# Mutations in an antibody Fv directed at a plasmid stabilization protein

The target is a plasmid stabilization protein from the FCB group.

Target sequence: MAKQEKTAYEVKLTANALQNIDEITGYIAFVNHQFLNAAKVGDAIFAAIERIGNTPFAYKECPEMPTKSKMYRQAVCSSWLIIYKISGMKIIVLGIIHKSRKPSKIRSLKKQDK

Starting Fv, numbered sequentially along each chain: VH: QVQLQESGPGLVKPSETLSLTCTVSGGSISSSDYHWGWIRQPPGKGLEWIGSIYGGGVTAYNPSLKSRVTISVDTSKNQFSLKMNSMTAADTAVYYCARGDLSLRGRPPGSWFGPFDYWGQGTLVTVSS VL: QSALTQPPSVSGAPGQRVAISCTGSSAKTDYLREVHWYQQLPRTAPKLLIYGNNKRPSGVPDRFSGSQSGTSASLVITGLQPEDEADYFCQSGQGPWRDVVFGTGTKVTVL

This is the structural model for those sequences.
Amino acid sequence: MAKQEKTAYEVKLTANALQNIDEITGYIAFVNHQFLNAAKVGDAIFAAIERIGNTPFAYKECPEMPTKSKMYRQAVCSSWLIIYKISGMKIIVLGIIHKSRKPSKIRSLKKQDK
Amino acid sequence: QVQLQESGPGLVKPSETLSLTCTVSGGSISSSDYHWGWIRQPPGKGLEWIGSIYGGGVTAYNPSLKSRVTISVDTSKNQFSLKMNSMTAADTAVYYCARGDLSLRGRPPGSWFGPFDYWGQGTLVTVSS
Amino acid sequence: QSALTQPPSVSGAPGQRVAISCTGSSAKTDYLREVHWYQQLPRTAPKLLIYGNNKRPSGVPDRFSGSQSGTSASLVITGLQPEDEADYFCQSGQGPWRDVVFGTGTKVTVL
Repeated sequence: MAKQEKTAYEVKLTANALQNIDEITGYIAFVNHQFLNAAKVGDAIFAAIERIGNTPFAYKECPEMPTKSKMYRQAVCSSWLIIYKISGMKIIVLGIIHKSRKPSKIRSLKKQDK
Repeated sequence: QVQLQESGPGLVKPSETLSLTCTVSGGSISSSDYHWGWIRQPPGKGLEWIGSIYGGGVTAYNPSLKSRVTISVDTSKNQFSLKMNSMTAADTAVYYCARGDLSLRGRPPGSWFGPFDYWGQGTLVTVSS
Repeated sequence: QSALTQPPSVSGAPGQRVAISCTGSSAKTDYLREVHWYQQLPRTAPKLLIYGNNKRPSGVPDRFSGSQSGTSASLVITGLQPEDEADYFCQSGQGPWRDVVFGTGTKVTVL
């Protein structure tokens, strides 16, 4: 079987995305005292980020941030949305936010694009 | 005062499994305030985190070592252990056990890895035929 | 995977100020989480020196201080003393529980 060449998107998390992961997993672990569940949720979020890096165009445009190139995207992970930007071969994870949050909160993640 | 002491063999043959135990005294290994880690240091080189274990048995491992590392706890003996398979000469190092103090993490929520506030004295493991 | 970058060595005369930088990027981010610092005297285990970017444990003199700017951290030693000659390591994380990353280490020499 022939070897397949990997797609080489570079995935980077913003400081806000890191803080969101810490807030989500830390609440489950240290407020709810559910260490195993917190670990599973954190692993699921990182696995979803890895999948985004493999096929970034497979997920729908973030409807709160429309563009001609559809560069702002969202992926569902359990109760959360992973909001990211496609910039050439670079993927920038802007935030991880509960899917019930108001559209204005989702739109504000555009400020994390640095 | 909490004290940690590593024990295990100082010499391991290539391809064999390293097994180390850390005995904790002056505190309980079962407390949810702490994580228990293994860190190594090749002679003359820097520190490398191997992994940590939390109360309830949840583990985290260095991704570069994850495939050959297992960390476990024995609450009845107040000990935690490291097993590392497929040892090579590159694994020659001083191995430390250490307590991570989650009460010293940022609030709330913060890092799962509080600072390592107590360390064992370290044990040299040499991998040689 | 990368370690956090520190200068290999710094030096100063007794009473002087030295600073040690800690910078780095991982495969996933250029940003640091909380930074901890360790002092390692020759042939001894590391000792916690600074935690949570800038806090000192009991027994650590106030001539040791730390700071963090988001992508970089610094350890400062003022009033440098001969006993400060040691290796210093920073530590941060790349995710909530997956990676503890140490810095490459800095040897402080007192002239």

All structures and effects described here are computed rather than measured.

## Heavy V58M + heavy R105W + light T29F

Carrying these mutations, the binder is predicted to bind less well than the starting design, the initial template. Light Thr29 hydrogen-bonds to the backbone of target Leu13, whereas phenylalanine, lacking a hydroxyl, lies against target Val11, Leu13, Phe46 and Ile49. The pose shifts, breaking the backbone bond from light Lys28 to target Leu13 and the salt bridge from light Asp30 to target Lys12. Heavy Met58 trades target Phe35 for Ala39, and heavy Trp105 leaves target Phe30.

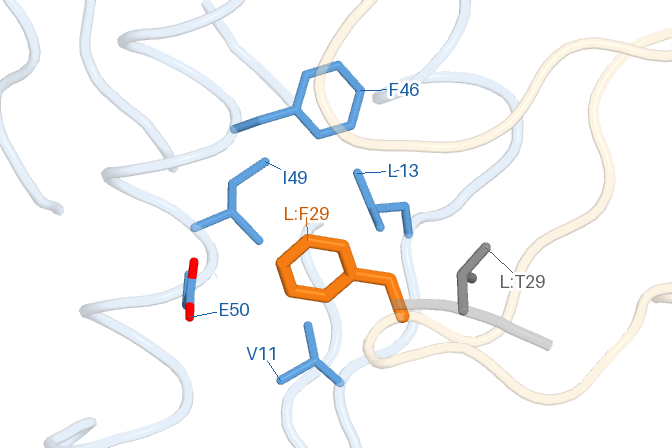
Light T29F near target Val11, Leu13, Phe46 and Ile49, with the old binder overlaid on the new pose (old side chain gray, new orange, target blue). Each close-up shows one of several predicted models, with close polar atoms joined by dashes; some don't hold up in repeat predictions, and the text doesn't count them.

## Light P96D

Due to light P96D, the predicted interaction is reinforced, and this candidate becomes the template. The proline in CDR-L3 rests on target Phe46, while the aspartate gives up that packing and sits near the like charge of target Asp43, which does not explain a gain. Light Trp97, however, now reaches target Phe46, so removing the rigid proline may let the tryptophan settle better.

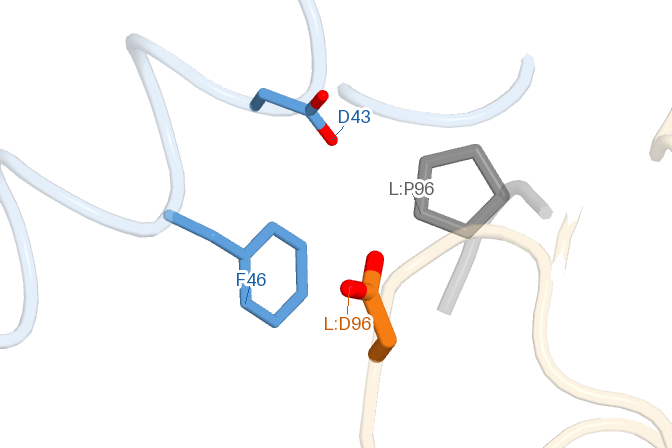
Light P96D with target Asp43 and Phe46, the old binder overlaid on the new pose.

## Heavy H35S + heavy D101E + light D30E

These mutations, when placed in the template, shift predicted binding unfavorably. Neither heavy position holds a steady target contact before or after. Light Glu30 keeps the aspartate's charge but loses its salt bridge to target Lys12, suggesting that side-chain length matters here.

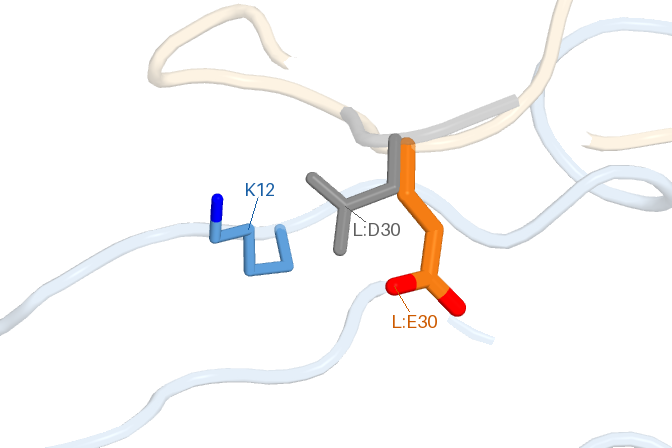
Light D30E with target Lys12.

## Light R98G

The binder bearing light R98G is predicted to underperform the template by a wide margin. The arginine forms a salt bridge with target Asp43; with glycine, no reliable pose emerges. This single mutation marks light Arg98 as important, probably for its charge, although glycine may also loosen CDR-L3.

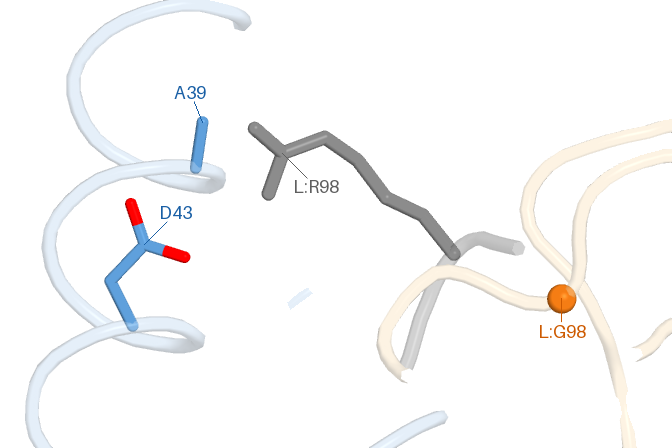
Light R98G with target Ala39 and Asp43.

## Heavy G55I + heavy L102M + heavy G110Y

With these mutations, predicted affinity decreases relative to the template. Heavy Ile55 packs against target Phe35, which glycine only grazes, and heavy Met102 keeps the leucine's contact with target Phe30. Heavy Tyr110 adds a backbone hydrogen bond to target Asp22. These apparent gains leave the decline unexplained.

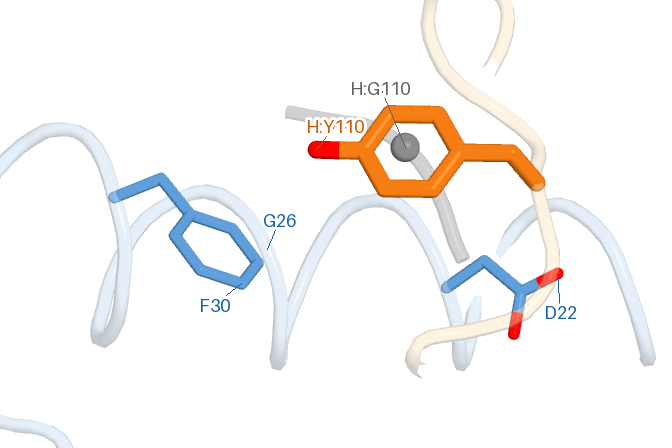
Heavy G110Y with target Asp22, Gly26 and Phe30, the old binder overlaid on the new pose.

## Heavy G55V + heavy R105K + light T29S

Carrying this set, the binder improves in predicted binding and becomes the template. Heavy Val55 supplies a nonpolar surface for target Phe35. Light Ser29 gives up packing on target Leu18 but retains a hydroxyl and the bond to the target Leu13 backbone. Heavy Lys105 leaves target Phe30, while nearby heavy Arg107 gains a hydrogen bond to target Gln19. No one mutation can be credited.

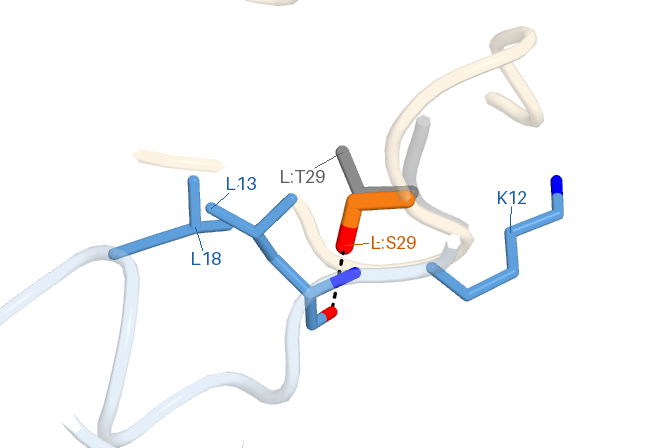
Light T29S with target Lys12, Leu13 and Leu18.

## Light S26G + light K28N + light S29V

Due to these CDR-L1 mutations, the predicted interaction is severely undermined. Light Gly26 loses the backbone bond to target Lys12, and light Asn28 keeps its backbone pairing with target Leu13 but no longer touches target Phe46. Light Val29 exchanges the serine's hydrogen bond for packing on target Leu18. The loop's hold on the target strand probably suffers from these combined losses.

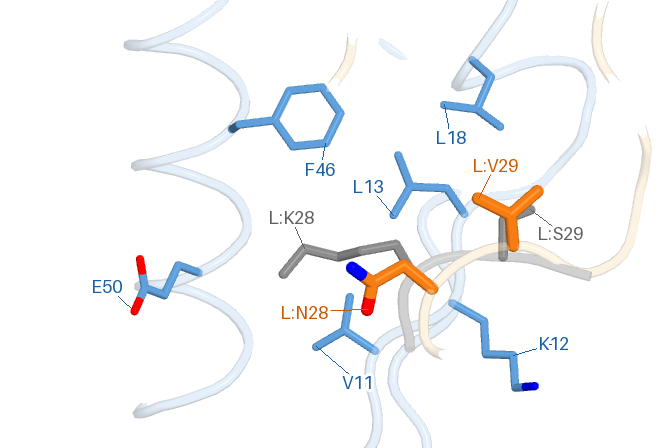
Light K28N + light S29V with target Lys12, Leu13, Leu18 and Phe46.

## Heavy S32L + heavy V55I + light R33L

These mutations shift predicted binding very unfavorably, leaving no dependable pose. In the template, both heavy residues touch target Phe35, while light Arg33 lies against target Leu18 and forms a salt bridge with target Asp22. Leucine cannot pair with that acid, a plausible but unisolated cause.

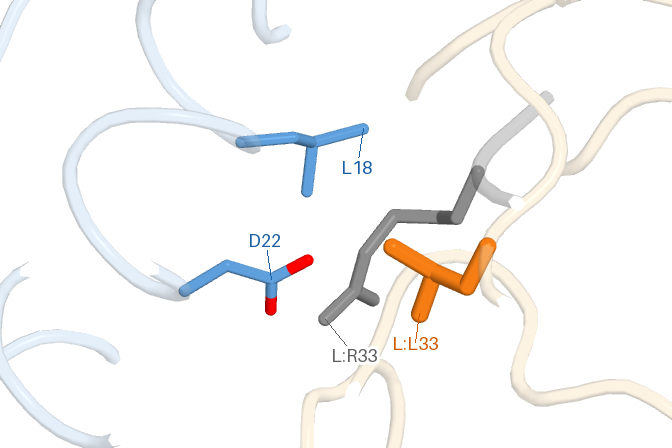
Light R33L with target Leu18 and Asp22.

## Heavy R107Q + heavy S111T + light S29I

The binder bearing these mutations falls far below the template in predicted binding. Heavy Gln107 loses the arginine's hydrogen bond to target Gln19, and heavy Thr111 makes no steady contact. Light Ile29 touches target Leu13 but cannot bond to its backbone through the side chain, so nonpolar packing again appears a poor substitute for the hydroxyl.

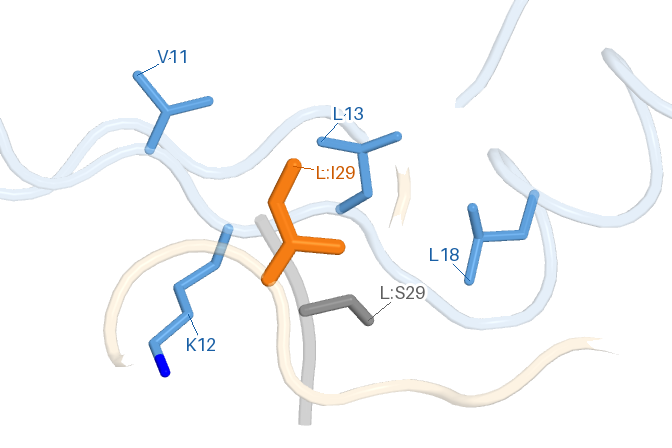
Light S29I with target Val11, Lys12, Leu13 and Leu18.

## Heavy P109F + light A27E + light D30E

With this combination, predicted affinity drops sharply. Heavy Pro109 fits against the target helix at Glu23, Gly26 and Tyr27, whereas the bulkier phenylalanine keeps only the first of these contacts. Light Glu27 gains a backbone bond to target Lys12, but light Glu30 again forfeits the salt bridge to that lysine.

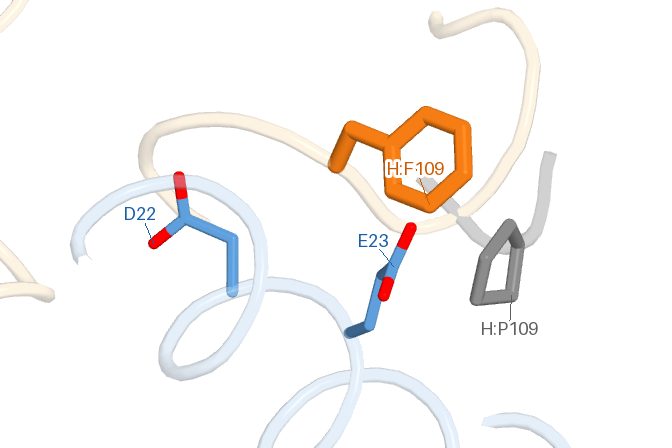
Heavy P109F with target Asp22 and Glu23, the old binder overlaid on the new pose.

## Heavy V55H + heavy S111T + light V100L

Carrying these mutations, the binder is predicted to bind better and becomes the template. Heavy His55 keeps contact with target Phe35, now offering a ring, and heavy Val58 regains its own contact there. Heavy Thr111, a methyl group larger than serine, packs against target Asp22. Light position 100 has no steady contact in either form. Heavy S111T also appears in the previous candidate but one, which fares poorly, so its own contribution is uncertain.

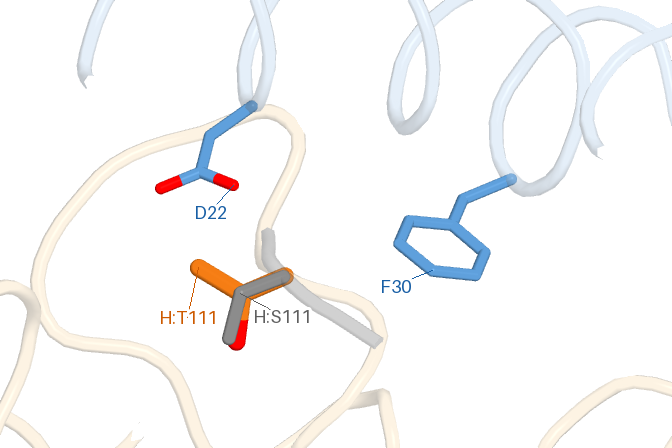
Heavy S111T with target Asp22 and Phe30.

## Heavy H55F + light K28V + light S29L

Due to these mutations, the modelled interaction is greatly weakened. Heavy Phe55 still meets target Phe35, but heavy Tyr54 no longer does. Light Val28 preserves the backbone pairing with target Leu13 yet loses target Phe46, perhaps for want of lysine's reach. Light Leu29 packs against target Leu13 and Leu18 at the expense of the serine's hydrogen bond.

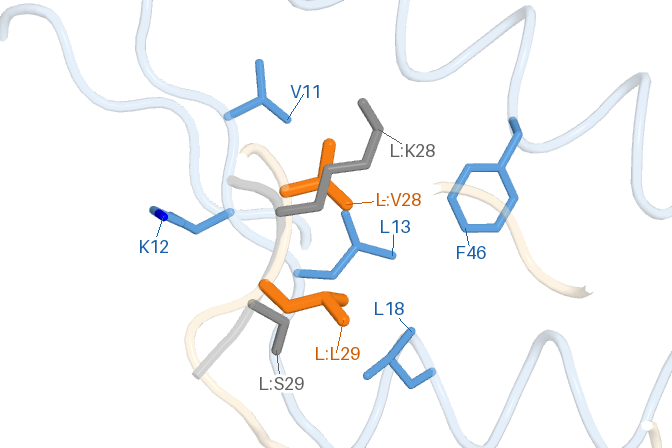
Light K28V + light S29L with target Lys12, Leu13, Leu18 and Phe46.

## Heavy G110N

Heavy G110N, when placed in the template, lowers predicted binding. Asparagine packs against target Phe30, which glycine only brushes, but heavy Pro109 loses target Gly26, heavy Arg107 loses target Gln19, and heavy Tyr54 loses target Phe35. Taken with the earlier tyrosine candidate, this suggests that CDR-H3 sits best with no side chain here.

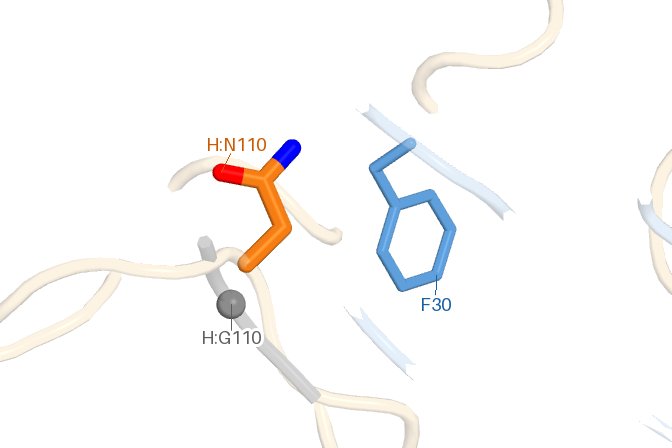
Heavy G110N with target Phe30.

## Heavy W112F + light R33N + light W97V

The binder bearing this set is predicted to perform far worse than the template and has no credible pose. Heavy Trp112 bonds to the target Thr25 backbone and covers target Thr25, Ala29, Phe30, Phe35 and Ala38. Light Trp97 spans target Ile21, Thr25, Ala39, Gly42 and Phe46 and bonds to target Asp43. Their replacements are smaller and lack the indole NH, while light Asn33 lacks the charge to pair with target Asp22.

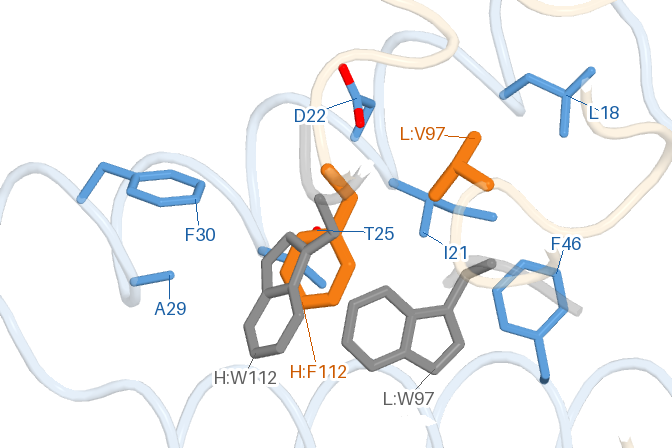
Light W97V + heavy W112F with target Ile21, Thr25, Ala29, Phe30 and Phe46.

## Light W97N

With light W97N, predicted affinity decreases. Asparagine retains the hydrogen bond to target Asp43 and contact with target Gly42 and Phe46, but loses target Ile21, Thr25 and Ala39. New hydrogen bonds from heavy Thr111 do not compensate, suggesting that the tryptophan's broad surface matters beyond its polar contact.

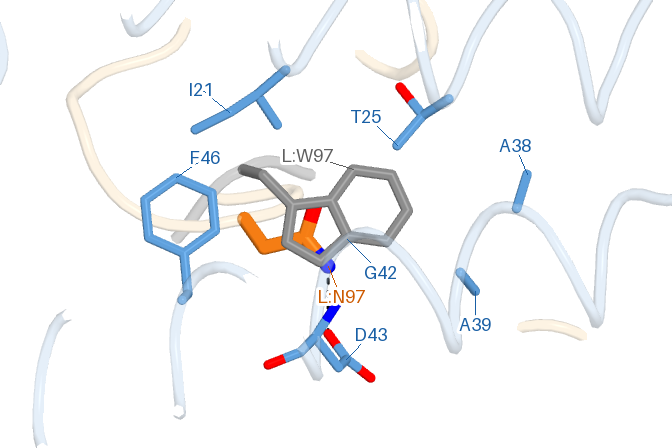
Light W97N with target Ile21, Thr25, Ala39, Gly42, Asp43 and Phe46.

## Heavy F113N + light R33W + light W97L

Carrying these mutations, the binder is greatly impaired in predicted binding. Light Trp33 hydrogen-bonds to target Asp22 but cannot replace the salt bridge. Light Leu97 reaches only target Ile21 and Asp22, losing the bond to target Asp43 and most of the tryptophan's packing. Heavy position 113 has little contact to lose.

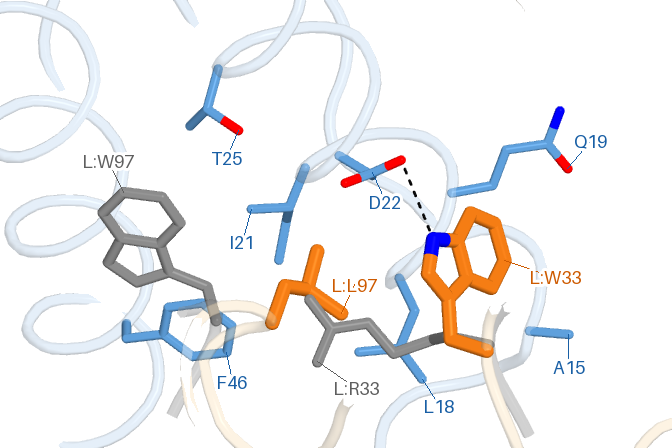
Light W97L + light R33W with target Gln19, Ile21, Asp22, Thr25 and Phe46.

## Heavy S32R + light D30G + light D96I

Due to these mutations, the predicted interaction is undermined. Heavy Arg32 adds target His33 to the serine's contact with target Phe35. Light Ile96 packs against target Phe46, which light Lys28 now leaves. Light Gly30 loses the salt bridge to target Lys12, a plausible cost shared with both glutamate candidates.

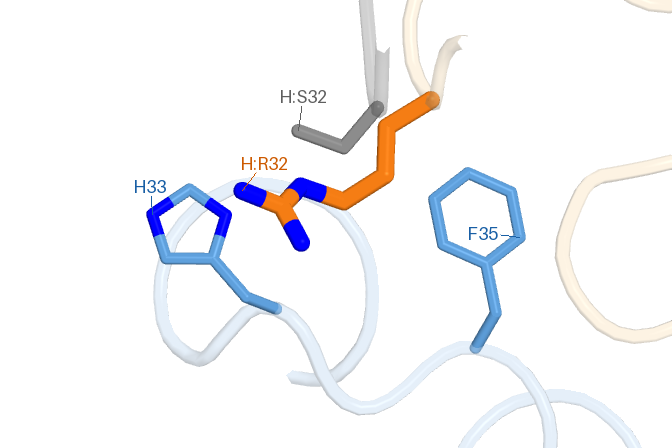
Heavy S32R with target His33 and Phe35.

## The final design and what the target asks of a binder

The best design carries heavy G55H + R105K + S111T and light T29S + P96D + V100L. It is predicted to bind far better than the starting design, with a confidently modelled interface.

Final sequence: VH: QVQLQESGPGLVKPSETLSLTCTVSGGSISSSDYHWGWIRQPPGKGLEWIGSIYHGGVTAYNPSLKSRVTISVDTSKNQFSLKMNSMTAADTAVYYCARGDLSLKGRPPGTWFGPFDYWGQGTLVTVSS VL: QSALTQPPSVSGAPGQRVAISCTGSSAKSDYLREVHWYQQLPRTAPKLLIYGNNKRPSGVPDRFSGSQSGTSASLVITGLQPEDEADYFCQSGQGDWRDLVFGTGTKVTVL

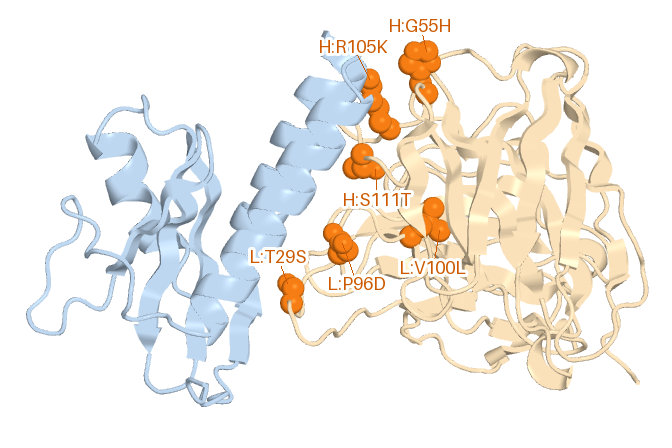
The final complex, with the target pale blue, the binder pale orange and side chains that differ from the start as orange spheres.

The predictions favor tryptophans at heavy 112 and light 97, where broad rings cover the target helices and also form hydrogen bonds. They favor three salt bridges: light Arg98 to target Asp43, light Arg33 to target Asp22, and light Asp30 to target Lys12. Single mutations support light Trp97 and Arg98 directly, while the others are inferred from combinations.

Along the target strand, the preferred arrangement is backbone bonding from light Ser26 and Lys28, with a small hydroxyl side chain at light 29. Aspartate is favored over proline at light 96. In CDR-H3, the predictions favor heavy Arg107 for target Gln19 and Glu23, followed by compact proline and glycine against the helix. Target Phe35 is surrounded by heavy Ser32, Tyr54, His55, Val58 and Leu102, although greater hydrophobicity at heavy 55 brings no consistent benefit.

The changes to avoid, by these predictions, are nonpolar residues at light 29, added bulk at heavy 109 or 110, smaller replacements for the tryptophans, and loss of any of the three light-chain salt bridges, even through a conservative exchange of aspartate for glutamate.